Substitutions in a nanobody designed against a molybdopterin synthase sulfur carrier subunit

The target was the molybdopterin synthase sulfur carrier subunit from the TACK group: MMKIKVKFFALIRELAGTKEIEIECREGMKISDLLRELTNTLPDKFREYVFEGSEVSKSLIILVNGKGISEMKGLETELKDSDEIALLPPVSGG

The starting binder was a 113-residue nanobody: QVQLVESGGGLVQPGRSLRLSCAASGYTLRGYNDAWYRQAPGKQRELVASIQSSGTLIYADSVKGRFTISRDNGKNTVYLQMNSLKPEDTAVYYCNVDNQKYWGQGTQVTVSS

Predicted structure:
């Protein structure tokens, strides 16, 4: 089992109803799996922000230990023990 | 048809422990997501802990290391072991079964000197 920390920022923190959580999960979990687990647990408005229909919102910013997943394998990025995941809204300031 | 019977709440001093139980009936729950939520007066209901059908465990940061969620498949019961209780843990605790579909009526936990 791995331990992963997920932090929610700005509007996403309000939608999630908490600023951070700890997840204990199997090795091999990917970002896509993590988002599914979170939307099955957190309030409906969190799910509605994270997903546009059946697809993860392109505007959601996801960092793994401070690095954007677009610089990794995107939603297929595999999580490792002690990873810190950050979910942020777009940074455009508006 | 699904019935949830919560127990284990009460008044305790800071630093003590309580174990909450939620016995589900009316369905054999396999492959479902189950959770404990809590709501303090004047605050929104918040996730405390969840056990997912995948076996993934989710804990609010405020309770990690102190609370443990578990399930006994033989008894169709979900537990919340609450150690090192603090006044901030005072709330009504709600059992949730089947991914937010079924809710118990809540059990009061009060942590006070």
């Amino acid at each position: 089992m791995m331990k992963i920390k997920v932090k929610f920022f700005a509007l996403i923190r309000e939608l999630a109803g908490t600023k951070e959580i700890e997840i204990e999960c199997r090795e091999g979990m990917k970002i896509s799996d993590l988002l599914r687990e979170l939307t099955n647990t957190l309030p409906d408005k969190f799910r509605e922000y994270v997903f546009e229909g059946s697809e993860v919102s392109k505007s959601l910013i996801i960092l793994v230990n401070g690095k954007g997943i677009s610089e990794m394998k995107g939603l297929e990025t595999e999580l490792k023990d002690s990873d810190e995941i950050a979910l942020l809204p777009p940074v455009s300031g508006g | 048809q699904v019935q949830l019977v919560e127990s284990g709440g009460g008044l305790v001093q800071p630093g003590r422990s309580l174990r909450l139980s939620c016995a589900a009936s009316g369905y054999t729950l396999r492959g479902y997501n189950d959770a404990w939520y809590r709501q303090a007066p004047g605050k929104q209901r918040e996730l405390v802990a969840s056990i997912q059908s995948s076996g993934t465990l989710i804990y609010a940061d405020s309770v990690k290391g102190r609370f443990t969620i578990s399930r006994d498949n033989g008894k169709n019961t979900v537990y919340l072991q609450m150690n090192s209780l603090k006044p901030e843990d005072t709330a009504v605790y709600y059992c949730n079964v089947d991914n937010q579909k079924y809710w118990g009526q809540g059990t009061q936990v009060t942590v006070s000197s």

The site comprised a target strand around Glu20 to Cys25 and a helix bearing Glu37, Leu38, Asn40 and Thr41, followed by Leu42 in a loop. The binder's Leu57, Tyr59 and Asp61 paired backbone to backbone with the strand, while CDR2, CDR3 and framework side chains met the helix. Numbering is sequential along each chain and follows no antibody scheme. All structures and outcomes here are computed predictions, unverified by experiment.

In trial 1, the outcome of serine in place of Asn99, in CDR3, was a gain in predicted binding. Asparagine had rested against the target's Asn40, which serine only grazed. The smaller residue may have let its neighbours settle differently: binder Gln52 and Gln100 traded hydrogen bonds with target Thr41 for bonds with Asn40. This variant became the parent sequence, the base for further substitution.

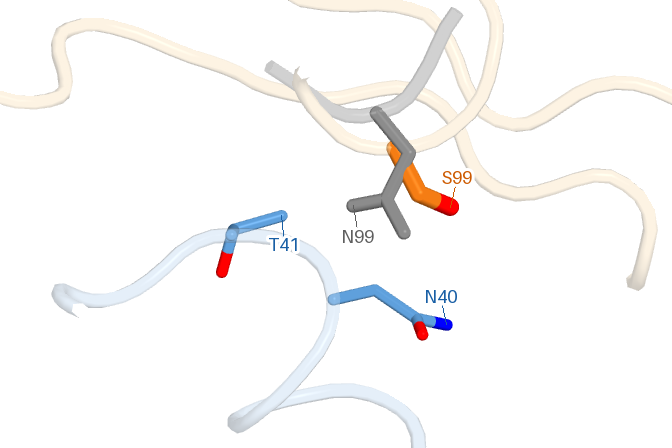
Serine (orange) in place of Asn99 (gray), with target Asn40 and Thr41 in blue. These views use one predicted model apiece and draw its polar contacts as dashes; some don't hold up in repeat predictions, and the text doesn't count them.

In trial 2, putting methionine in place of Ile58, in CDR2, improved the parent sequence's modelled grip. Isoleucine had touched only Ile21 and Ile23 on the target's strand. Methionine kept those and reached Glu37, Leu38 and Thr41 on the helix, suggesting that a long, flexible, nonpolar chain suited the space between them. It was carried forward.

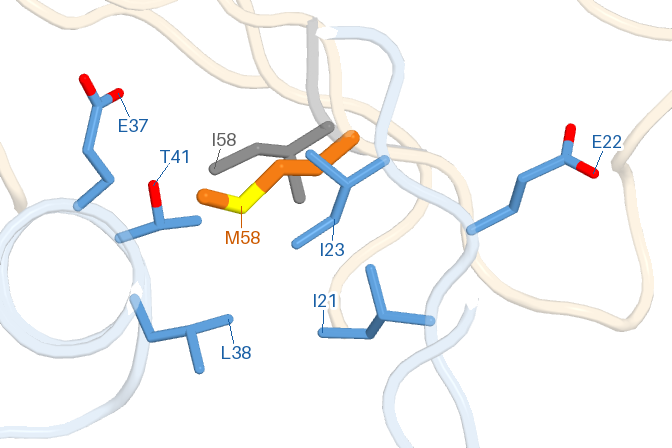
Methionine in place of Ile58, with target Ile21, Ile23, Glu37, Leu38 and Thr41.

With lysine in place of CDR2's Gln52 in trial 3, predicted binding fell sharply. Lysine kept glutamine's contacts with target Glu37 and Thr41 and added a hydrogen bond to the Glu37 backbone, but formed no salt bridge. Binder Ser50 also lost its hold on Thr41. An unpaired charge may have been costly here.

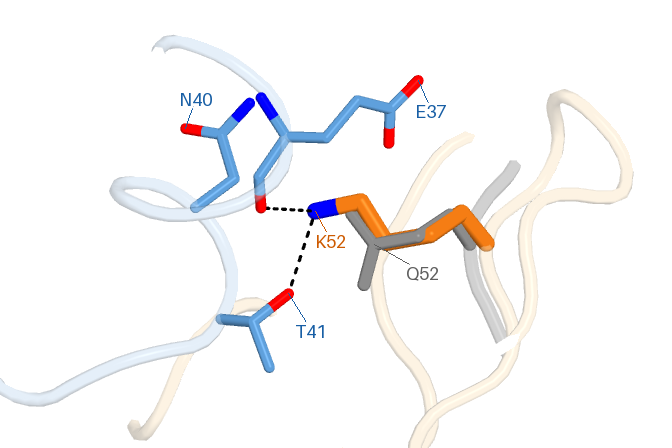
Lysine in place of Gln52, with target Glu37, Asn40 and Thr41.

In trial 4, predicted affinity with phenylalanine in place of CDR2's Leu57 stayed about the same. The ring added contact with target Met1, to no evident benefit, while the packing and backbone pairing with Glu24 persisted. Leucine was retained.

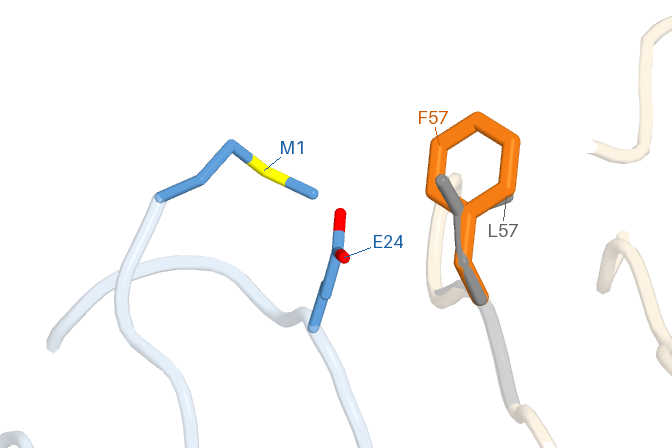
Phenylalanine in place of Leu57, with target Met1 and Glu24.

Carrying tyrosine in place of CDR2's Thr56 in trial 5, the binder formed a much weaker predicted interaction than the parent sequence. Tyrosine spread over target Cys25, Arg26, Met29 and Glu37, but threonine's hydrogen bond to Glu37 disappeared and binder Ser50 parted from target Thr41. The bulky ring probably disturbed the seating of CDR2.

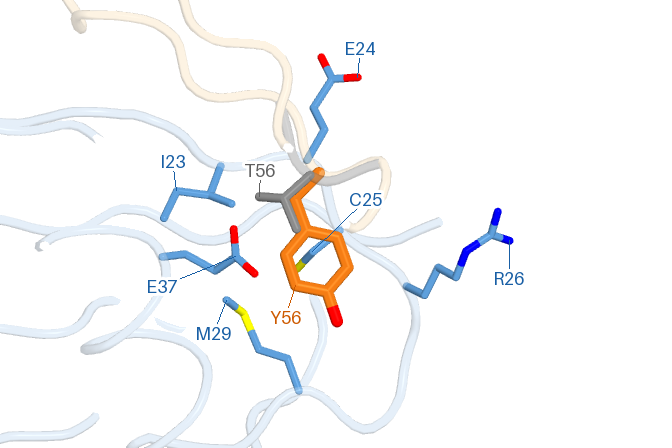
Tyrosine in place of Thr56, with target Cys25, Arg26, Met29 and Glu37.

In trial 6, the outcome of isoleucine in place of Ser99 was a loss of predicted binding. Since the arrival of Met58, the serine had hydrogen-bonded to the backbone of target Asn40. Isoleucine still lay against Asn40 but had no hydroxyl for that bond, which likely explained the loss.

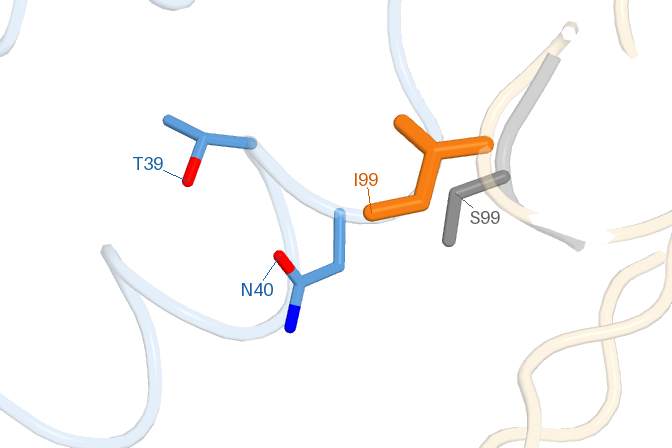
Isoleucine in place of Ser99, with target Thr39 and Asn40.

In trial 7, introducing asparagine in place of CDR2's Ser50 loosened the modelled grip. Both residues touched and hydrogen-bonded to target Thr41, but with asparagine the binder's Leu47, Gln52 and Met58 lost contacts with that threonine. The larger side chain seemed to crowd out its neighbours.

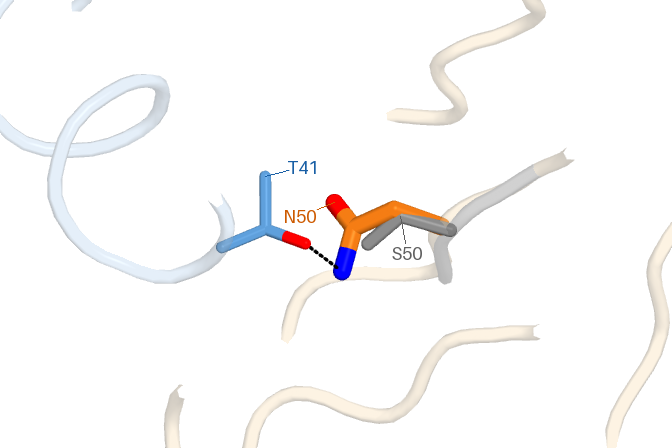
Asparagine in place of Ser50, with target Thr41.

With lysine in place of Leu57 in trial 8, predicted binding stayed roughly level. Lysine kept the backbone hydrogen bond to target Glu24 but neither packed against it nor formed a salt bridge. As with phenylalanine, the backbone appeared to matter most, and leucine stayed.

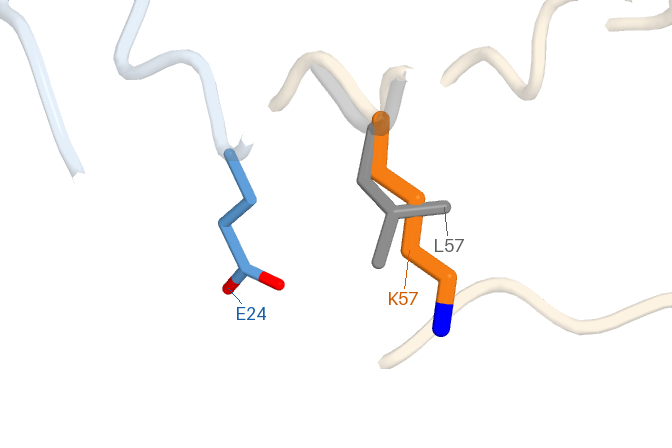
Lysine in place of Leu57, with target Glu24.

In trial 9, predicted affinity with serine in place of CDR2's Gly55 went down. Both residues merely brushed target Met1 and Glu24, so the contacts did not explain the result. The loop may have needed a backbone shape that glycine adopts more easily.

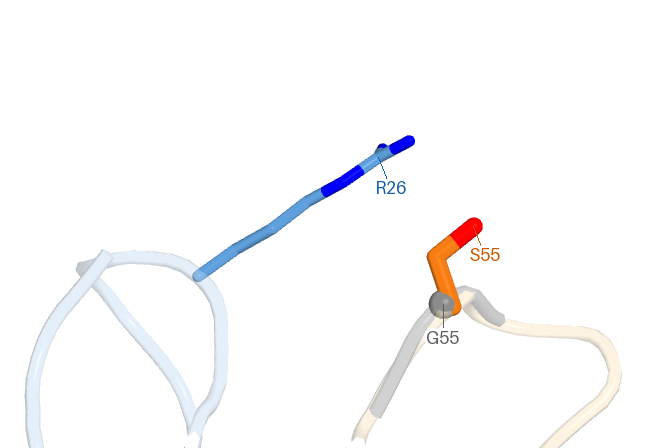
Serine in place of Gly55, with target Arg26.

Carrying arginine in place of Ser54 and alanine in place of Thr56 in trial 10, the binder formed a far weaker computed interaction than the parent sequence. Both original CDR2 residues had hydrogen-bonded to target Glu37. Arginine found no lasting partner and alanine touched only target Cys25. Releasing Glu37 was a plausible cause, though this trial alone could not apportion the loss.

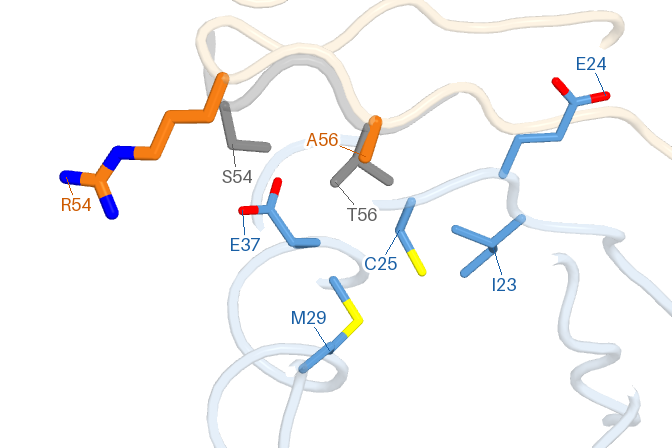
Arginine in place of Ser54 and alanine in place of Thr56, with target Cys25, Met29 and Glu37.

In trial 11, the outcome of histidine in place of Ser54 was a large loss of predicted binding. The hydrogen bond to target Glu37 vanished, histidine made no stable contact, and the other contacts were unchanged. A short hydroxyl side chain apparently suited that carboxylate better than a ring.

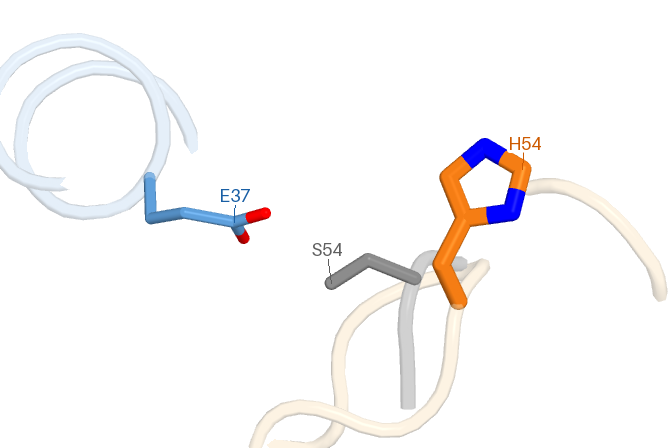
Histidine in place of Ser54, with target Glu37.

In trial 12, putting valine in place of Met58 greatly loosened the predicted grip. Valine touched target Ile21, Ile23 and Thr41 but fell short of Glu37 and Leu38, and binder Ser50 and Ser99 lost their hydrogen bonds to the helix. Like isoleucine, this branched residue seemed too short to fill the space.

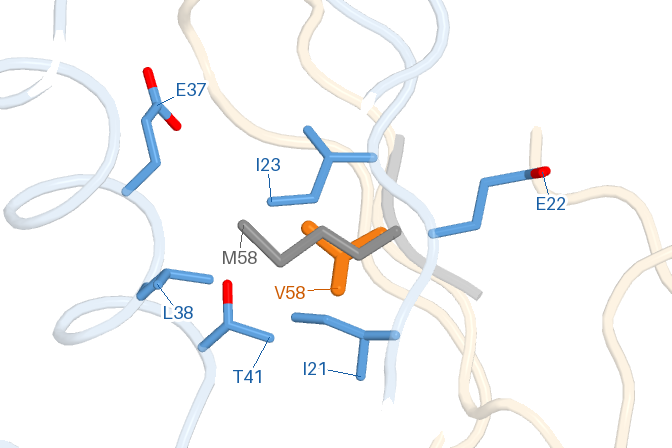
Valine in place of Met58, with target Ile21, Ile23, Glu37, Leu38 and Thr41.

With only arginine in place of Ser54 in trial 13, predicted binding fell. Despite its positive charge, arginine just skimmed target Glu37 and Arg26, leaving serine's hydrogen bond to Glu37 unreplaced. The drop was smaller than in trial 10, suggesting that alanine at binder position 56 had added to the damage there.

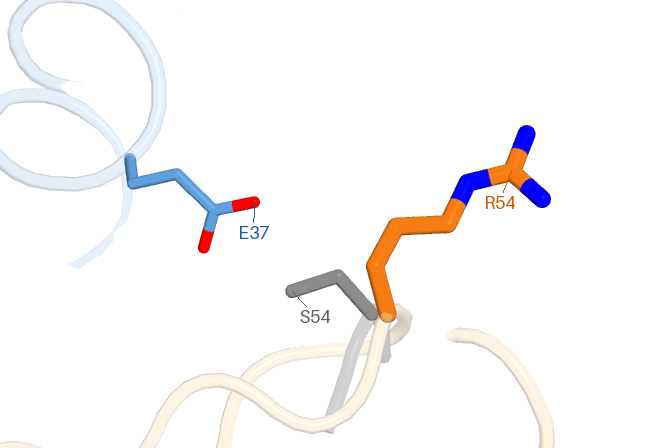
Arginine in place of Ser54, with target Glu37.

In trial 14, predicted affinity with isoleucine in place of Thr56 was essentially unchanged. Isoleucine gave up the hydrogen bond to target Glu37 but nestled against Cys25, Met29 and Glu37, while binder Gln52 gained hydrogen bonds to that glutamate. These changes may have cancelled out, and threonine was retained.

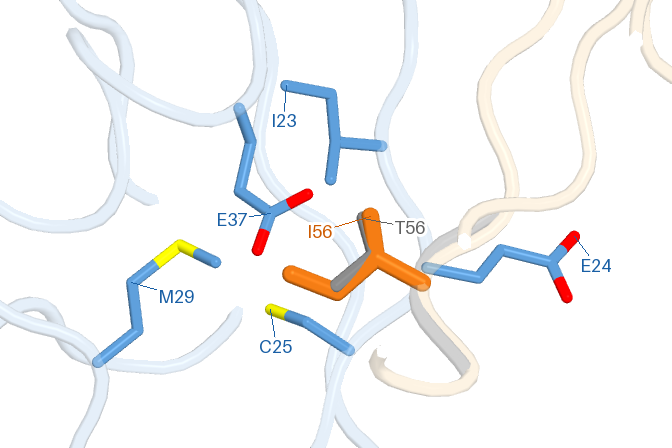
Isoleucine in place of Thr56, with target Cys25, Met29 and Glu37.

Carrying tyrosine in place of Ser50 in trial 15, the binder formed a far weaker predicted interaction than the parent sequence. Serine had sat against target Thr41 and hydrogen-bonded to it. The variant could not be placed reliably on the target, so tyrosine's contacts were unknown. Given the result with asparagine, there was probably too little room for a ring.

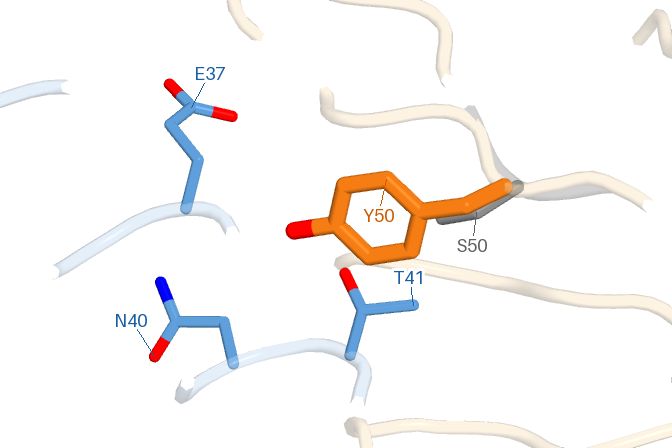
Tyrosine in place of Ser50, with target Glu37, Asn40 and Thr41.

In trial 16, the outcome of methionine in place of Gln52 and valine in place of Thr56 was a gain in predicted binding. Methionine lost glutamine's hydrogen bond to target Thr41 but lay along Glu37, Asn40 and Thr41. Valine stayed against Glu37 without threonine's hydrogen bond. Nonpolar packing on the helix may have outweighed the lost bonds, but neither substitution was tested alone. Both were kept.

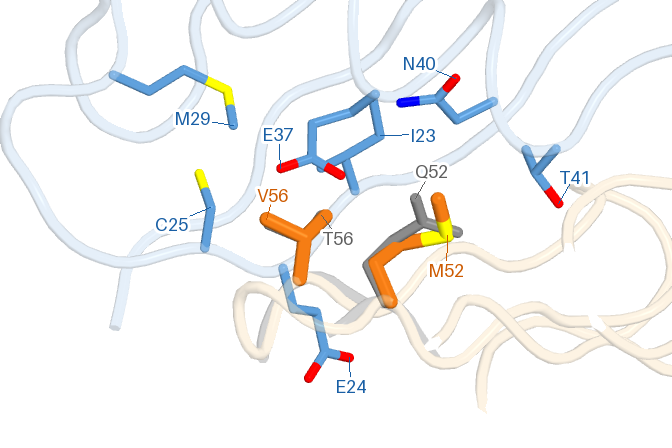
Methionine in place of Gln52 and valine in place of Thr56, with target Cys25, Met29, Glu37, Asn40 and Thr41.

The best design overall combined Met52, Val56, Met58 and Ser99. Its interface was modelled with confidence, and it was predicted to bind far better than the starting binder. Its sequence was: QVQLVESGGGLVQPGRSLRLSCAASGYTLRGYNDAWYRQAPGKQRELVASIMSSGVLMYADSVKGRFTISRDNGKNTVYLQMNSLKPEDTAVYYCNVDSQKYWGQGTQVTVSS

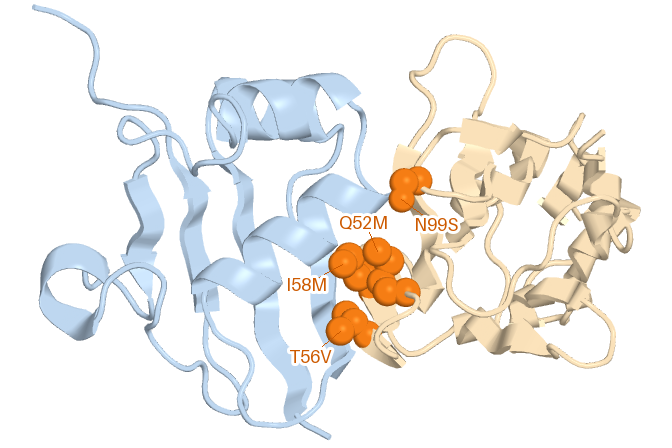
The whole final complex, with the target in pale blue, the binder in pale orange and the side chains that differ from the start as orange spheres.

The predictions favored a binder that paired with the target's strand through the backbone of positions 57, 59 and 61 and fitted closely against the helix around target Glu37 and Thr41. Binder position 58 did best with a long, flexible, nonpolar side chain spanning strand and helix. Small hydroxyl side chains were preferred at binder positions 50, 54 and 99, where serines hydrogen-bonded to target Thr41, Glu37 and the Asn40 backbone, respectively. Position 56 suited a medium-sized branched residue, and valine there was favored in combination with methionine at 52. Glycine was preferred to serine at 55, while the side chain at 57 made little difference. The predictions argued against larger residues at 50, 54 and 99, a short branched one at 58, an aromatic ring or probably alanine at 56, and lysine at 52 or arginine at 54, despite the target's nearby Glu37.